# Mutating a minibinder against a Marinomonas DUF7793 protein

The binder covers a largely hydrophobic helical patch, edged with charged residues, and the loops beside it. This surface belongs to a DUF7793 domain-containing protein from an unclassified Marinomonas.

Target sequence: MFLDDLPFGLFMEIEPNIMEVIINEGVQISRQQIEQMEQGLLQKYQDHPYSLLINRKNAYSHEHDALSRVAELKNVEAMAIIAYTDATAIAAKMHLLYSNNIQIFTDKASALNWLKQNQ

Starting binder, 92 residues: MKKKKKKYSKKVLRFLVVVVIKGLKYAIKIVEKKLKKNPGDKKNKILLEILKSFLKKLEAPGDEEGKEKAMQDLINQNPSFIEFIISLVAKR

The predicted pose of the binder on its target:
């Protein structure tokens, strides 16, 4: 599955090995959708590590088992999540229950700088 | 995929604010008790921070409309967690 074929979000490599992800408004991400995203990421990056910049411009949520599946994504060095509201920041903090390579930011520049330091 | 953002009535949101605040306070007490027994439990430390953040978001507005908006915002991004919190109030 190619990343451009995924209808629930936009995927754009904004720096070498750093993929920006913007999920569409109102999506409830399923475990299967995370698996589809992983297939696209592995197709693009193969066995090379990459990082994710999750830009939460839109309000979206996760199904019960989707958060744990995000933590199992192969070859992810780091994940920066940009949260612009308190409700979004709370939703992003849920990821911390499952993973240690995640940090939450309030602006894109800080998130991107952190990702570059982890390369 | 076009999202069907569910808008709850003011009556439903007022009920949810009351129930969810009760559930959050109960859950916070449980997690604080667990942390007193095991202060190094990282998962429970993170969970406590999350629970307190939810409670702060719901209690910070000074009026009913602000609380209703906060509840709607939280449901939009955390529906499964809110359902879990509600279930804690239903248990006795």
């Amino acid at each position: 599955m190619f990343l451009d074929d995924l209808p629930f979000g936009l995927f754009m490599e904004i720096e070498p090995n750093i993929m920006e992800v913007i999920i569409n408004e109102g999506v409830q991400i399923s475990r299967q959708q995370i698996e589809q995203m992983e297939q696209g990421l592995l197709q693009k990056y193969q066995d090379h590590p990459y990082s994710l910049l999750i830009n939460r411009k839109n309000a979206y949520s996760h199904e019960h088992d989707a958060l744990s599946r995000v933590a199992e994504l192969k070859n992810v060095e780091a994940m920066a999540i940009i949260a612009y509201t308190d409700a979004t920041a709370i939703a992003a903090k849920m990821h911390l229950l499952y993973s240690n390579n995640i940090q939450i930011f309030t602006d894109k520049a800080s998130a991107l700088n952190w990702l570059k330091q982890n390369q | 995929m076009k999202k069907k953002k569910k808008k709850y009535s003011k009556k439903v949101l007022r009920f949810l604010v009351v129930v969810v605040i009760k559930g959050l306070k109960y859950a916070i007490k449980i997690v604080e008790k667990k942390l007193k027994k095991n202060p190094g439990d990282k998962k429970n430390k993170i969970l406590l921070e999350i629970l307190k953040s939810f409670l702060k978001k719901l209690e910070a507005p000074g009026d009913e409309e602000g609380k209703e908006k906060a509840m709607q915002d939280l449901i939009n991004q955390n529906p499964s967690f809110i359902e879990f919190i509600i279930s804690l109030v239903a248990k006795r």

All structures and mutation effects here come from a model's predictions, not from measurements.

Initially, I46, I50 and F54 of the binder's helix 2 lie across target I90, M94, L96 and L97, while binder E49 pairs with target K93. Each mutant is built on, and compared with, the working design, the best so far.

## 1. N78F

Owing to N78F, the predicted complex weakens sharply. Binder N78, in a loop, rests against target A91. With phenylalanine the model cannot place the binder reliably, perhaps because the ring is too bulky here. N78 stays.

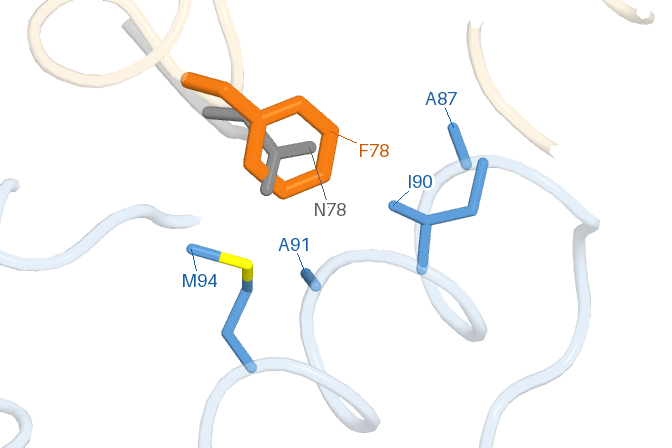
N78F near target A87, I90, A91 and M94, with the old side chain gray, the new one orange and target residues blue. Throughout, dashed lines are the polar contacts of just the one model drawn; only those that persist from model to model count as bonds in the text.

## 2. K42R

If K42R is made, binding is predicted to improve. The lysine in helix 2 has no consistent partner, whereas arginine hydrogen-bonds to the backbone of target L96 and S99. Its branched guanidinium tip probably suits these backbone oxygens. K42R joins the working design.

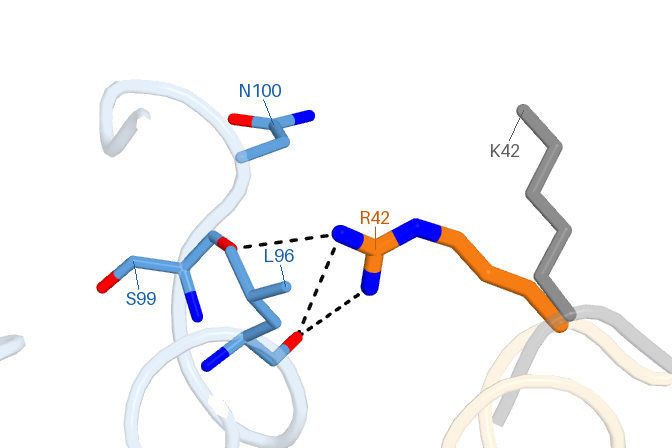
K42R with target L96, S99 and N100.

## 3. R42F

Once R42F is in the sequence, expected affinity is much lower. Phenylalanine cannot donate arginine's hydrogen bonds and finds no lasting contact. The drop may also reflect losing a positive charge or exposing a greasy ring. R42 stays.

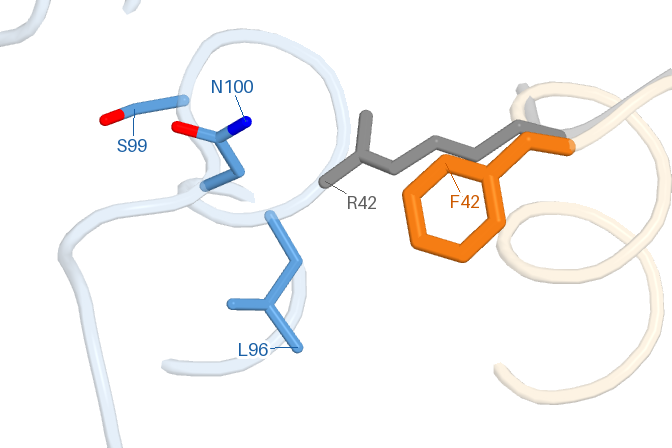
R42F with target L96, S99 and N100.

## 4. K5V

Compared with the working design, K5V produces equivalent predicted binding. In the binder's N-terminal loop, a salt bridge to target E25 gives way to a glancing contact with target G26. The bridge thus seems dispensable, but the mutation is not kept.

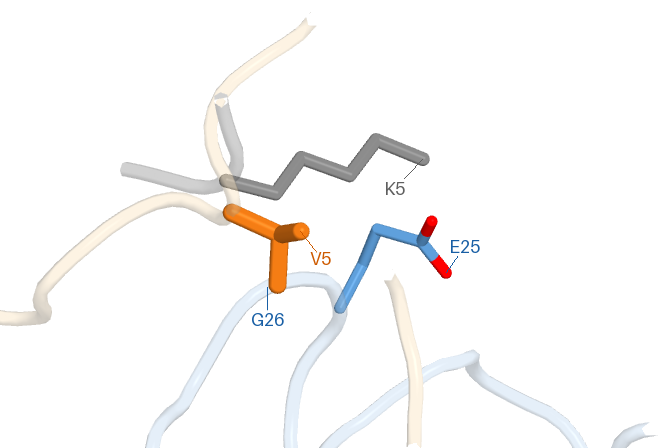
K5V with target E25 and G26.

## 5. I46M and E49Q

The I46M/E49Q mutant is expected to bind far more weakly. In helix 2, I46 sits against target L96 and L97, and E49 forms a salt bridge with target K93. Methionine is floppier, glutamine is uncharged, and no dependable complex emerges. Either could be responsible, and both are discarded.

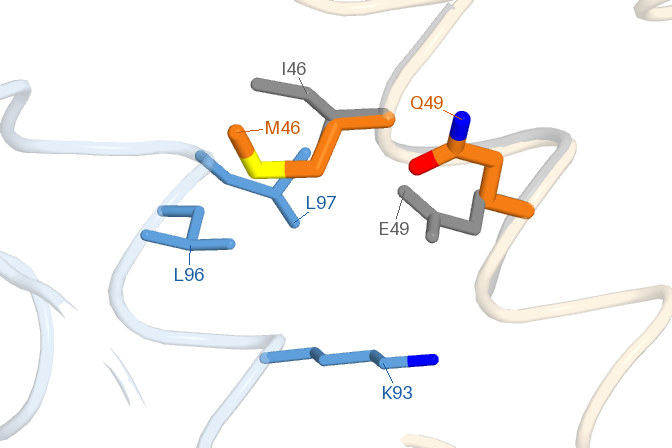
I46M and E49Q, laid onto the earlier design's pose, with target K93, L96 and L97.

## 6. P79N

With P79N, the modelled complex strengthens. Proline, at the start of helix 4, leans on target S61; asparagine only brushes target Q28 and S61. Nearby, binder Q77 reaches target Y60, and binder S80 hydrogen-bonds to the backbone of target H62. Removing proline's rigidity may let these neighbours settle. P79N is carried forward.

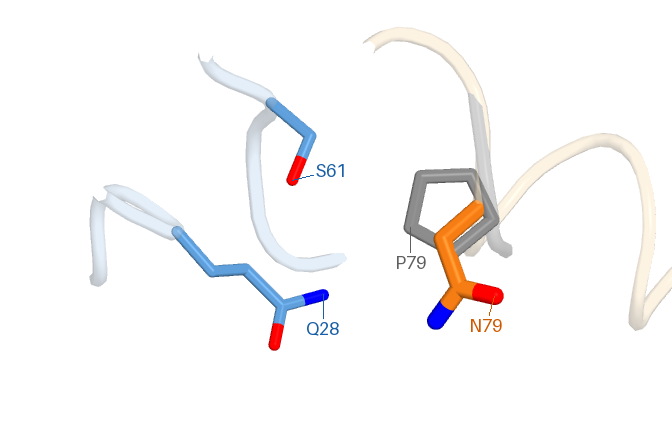
P79N with target Q28 and S61.

## 7. L47N

If L47N is made, predicted binding is far poorer. L47 in helix 2 only grazes target L97, yet with asparagine the binder's position becomes uncertain. So slight a contact hardly explains this; leucine may support the binder's own fold. L47 stays.

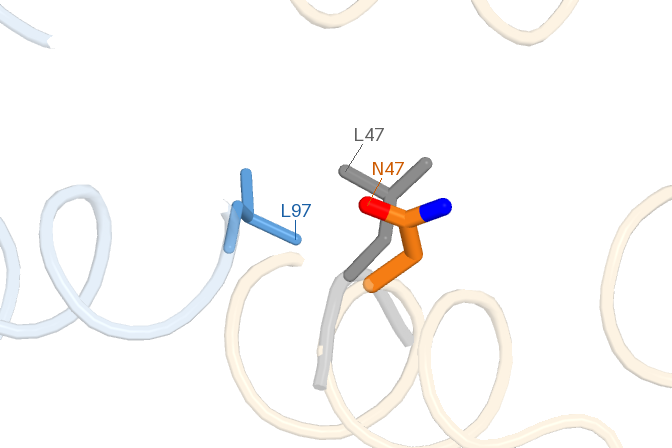
L47N with target L97.

## 8. R42Q and F54L

Once R42Q and F54L are in, computed affinity is much lower. Glutamine loses arginine's hydrogen bonds to target S99 and N100. Leucine, smaller than phenylalanine, keeps target I90 but loses M94. The two helix 2 mutations cannot be judged separately, and neither is kept.

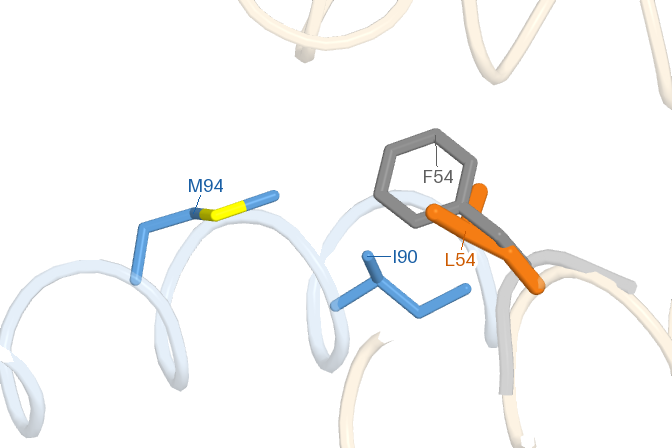
F54L with target I90 and M94.

## 9. I50V, S53K, Q77N and N78E

Together, I50V, S53K, Q77N and N78E produce much looser predicted binding. In helix 2, the shorter V50 loses target M94 and L97, while K53 puts a positive charge against target K93. In the binder's loop, N77 retains hydrogen bonds to target R56 and T88, and E78 trades target A91 for H62. Lost hydrophobic contact and charge repulsion are plausible but unseparated causes. All are dropped.

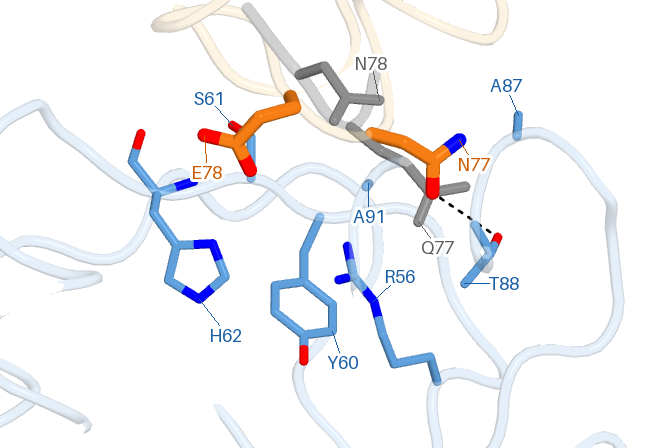
Q77N and N78E with target R56, H62, A87, T88 and A91.

## 10. N76M

The N76M mutant is predicted to bind on par with the working design. Both side chains, at the end of helix 3, merely skim target Y60 and S61, so methionine apparently has little to bury itself against. N76 stays.

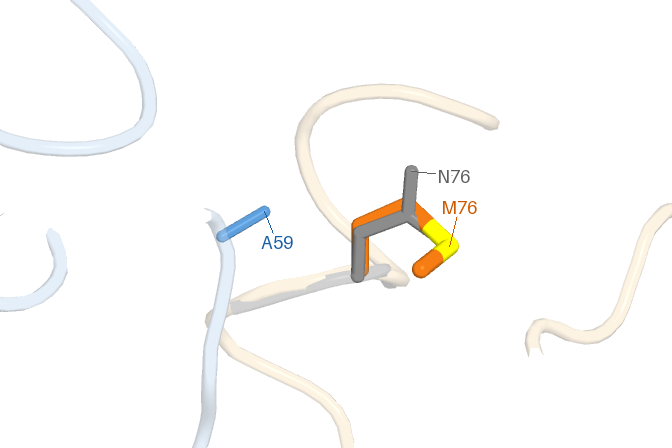
N76M with target A59.

## 11. K5Y and D73L

Owing to K5Y and D73L, the modelled complex weakens greatly. Tyrosine gives up the bridge to target E25 but meets target G26, A59 and Y60. Leucine, in helix 3, settles more closely against target A87 and T88. Elsewhere, binder F54, K57 and Q77 lose contacts, so the added bulk may shift the binder. Neither is kept.

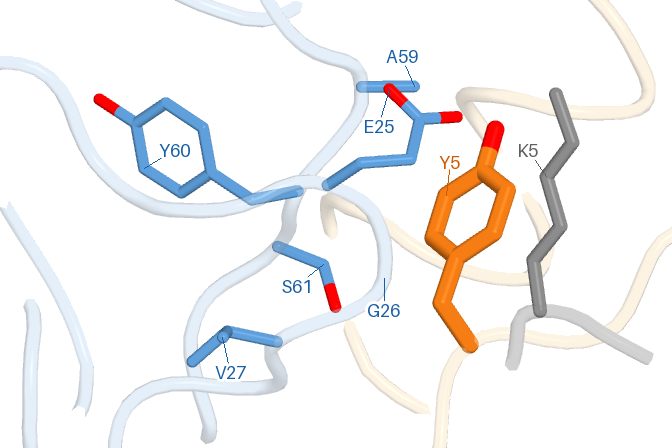
K5Y with target E25, G26, A59 and Y60.

## 12. K57H and Q77L

If K57H and Q77L are made, binding is expected to be far poorer. Histidine in helix 2 leaves target D86 for I90, removing a positive charge from beside an acid. Leucine cannot make glutamine's hydrogen bonds to target R56 and T88. Either loss could matter, and both mutations are rejected.

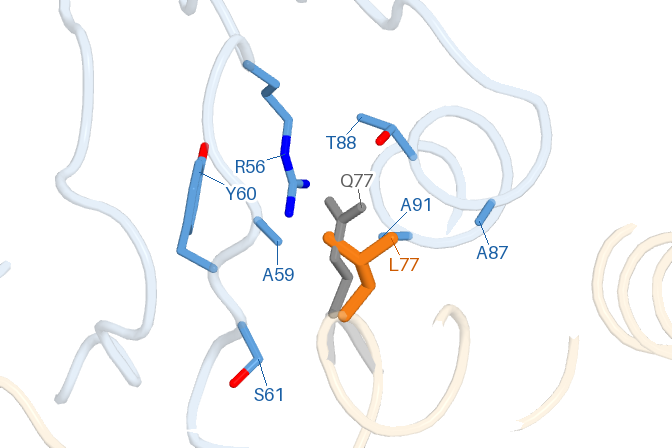
Q77L with target R56, A59, A87 and T88.

## 13. K5V, S53D, N76D and Q77N

Once K5V, S53D, N76D and Q77N are in, predicted affinity is higher. D53 adds a salt bridge to target K93, and V5 makes a backbone hydrogen bond with target G26. D76 remains peripheral. N77 touches target A59, A87 and T88 without glutamine's hydrogen bonds, which therefore seem inessential. Binder N79 and S80 now hydrogen-bond to target Q28. No mutation can take sole credit, and all enter the working design.

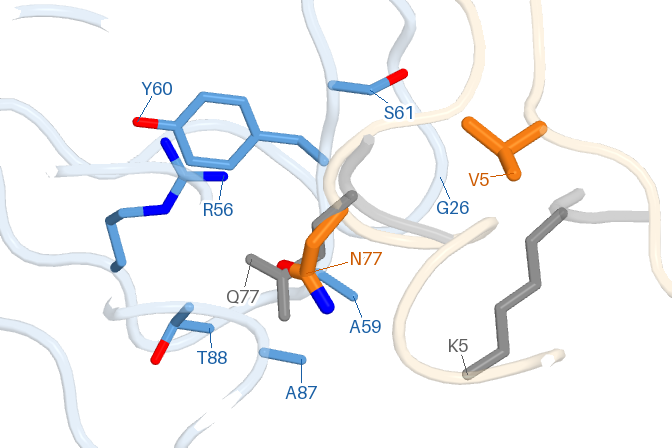
Q77N and K5V with target G26, R56, A59, A87 and T88.

## 14. K2Q and F54M

Compared with the working design, K2Q and F54M produce tighter modelled binding. Near the binder's N terminus, lysine hardly engages the target, whereas glutamine lies against target V27 and hydrogen-bonds to Q33 and the Q28 backbone. Methionine preserves the contact with target I90, and binder K57 gains a salt bridge to target D86. Both mutations are kept, though their shares are unknown.

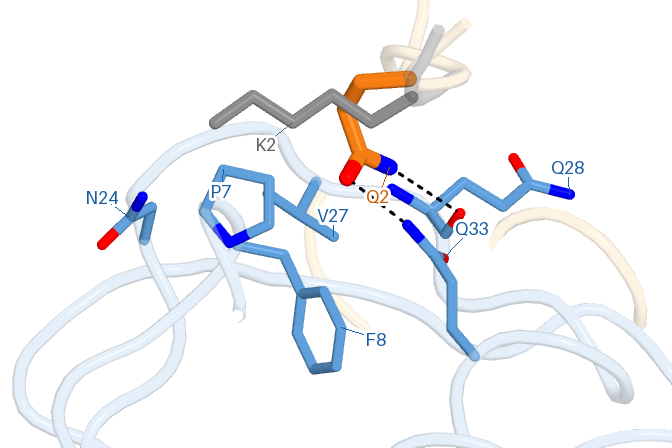
K2Q with target V27, Q28 and Q33.

## 15. R42K

The R42K mutant is expected to bind about as well as the working design. Lysine loses the hydrogen bonds to target L96, S99 and N100 but keeps the charge. Arginine helped earlier, so the interface may now depend on it less. R42 stays.

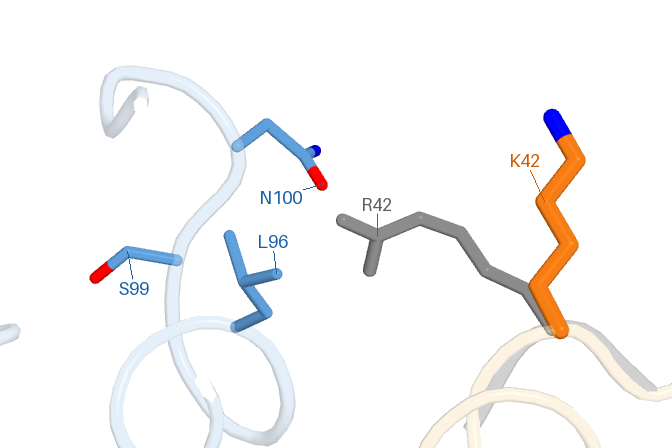
R42K with target L96, S99 and N100.

## 16. I75M and D76G

Owing to I75M and D76G, the predicted complex weakens. At the end of helix 3, methionine loses a faint contact with target S61, while glycine makes a backbone hydrogen bond with target Y60. Binder Q2 loses its bonds to target Q28 and Q33. Glycine may loosen the helix, but its effect is not isolated. Neither is kept.

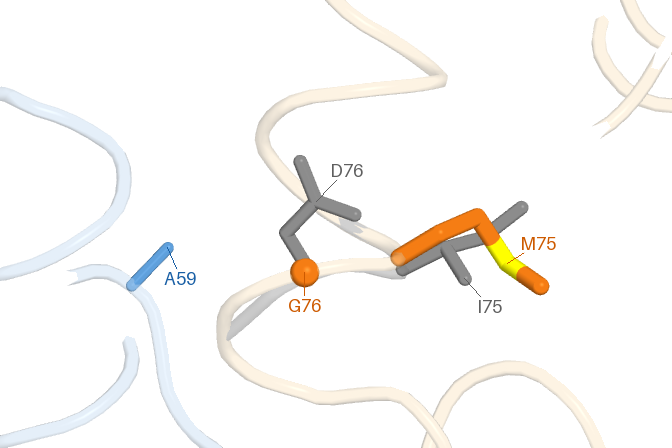
D76G and I75M with target A59.

## What this target wants

The best design is mutant 14, carrying K2Q, K5V, K42R, S53D, F54M, N76D, Q77N and P79N. It is predicted to bind far better than the start.

Final sequence: MQKKVKKYSKKVLRFLVVVVIKGLKYAIKIVEKKLKKNPGDRKNKILLEILKDMLKKLEAPGDEEGKEKAMQDLIDNNNSFIEFIISLVAKR

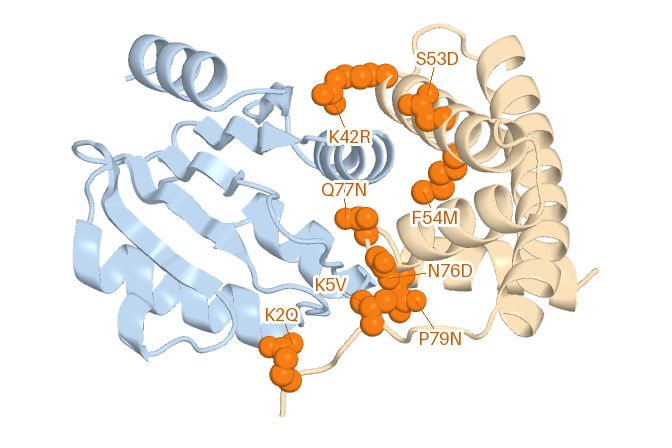
The final complex, with the target pale blue, the binder pale orange and side chains that differ from the start as orange spheres.

The predictions favor hydrophobic side chains at binder positions 46, 50, 54 and 81, covering target I90, M94, L96 and L97, with leucine retained at 47. Complementary charges border this patch: binder E49 and D53 face target K93, and binder K57 faces target D86. Position 42 favors a positive side chain, with arginine reaching the target backbone.

Toward the target's loops, the predictions favor polar residues: binder N77 and N78 against target A87, T88 and A91, and binder Q2, N79 and S80 around target Q28. Binder position 5 tolerates valine, and 76 accepts several side chains.

They disfavor phenylalanine at binder positions 42 and 78, and asparagine at 47. With less certainty, since these mutations came in groups, they also argue against shrinking I50, neutralizing E49 or K57, placing lysine opposite target K93, or putting glycine at 76.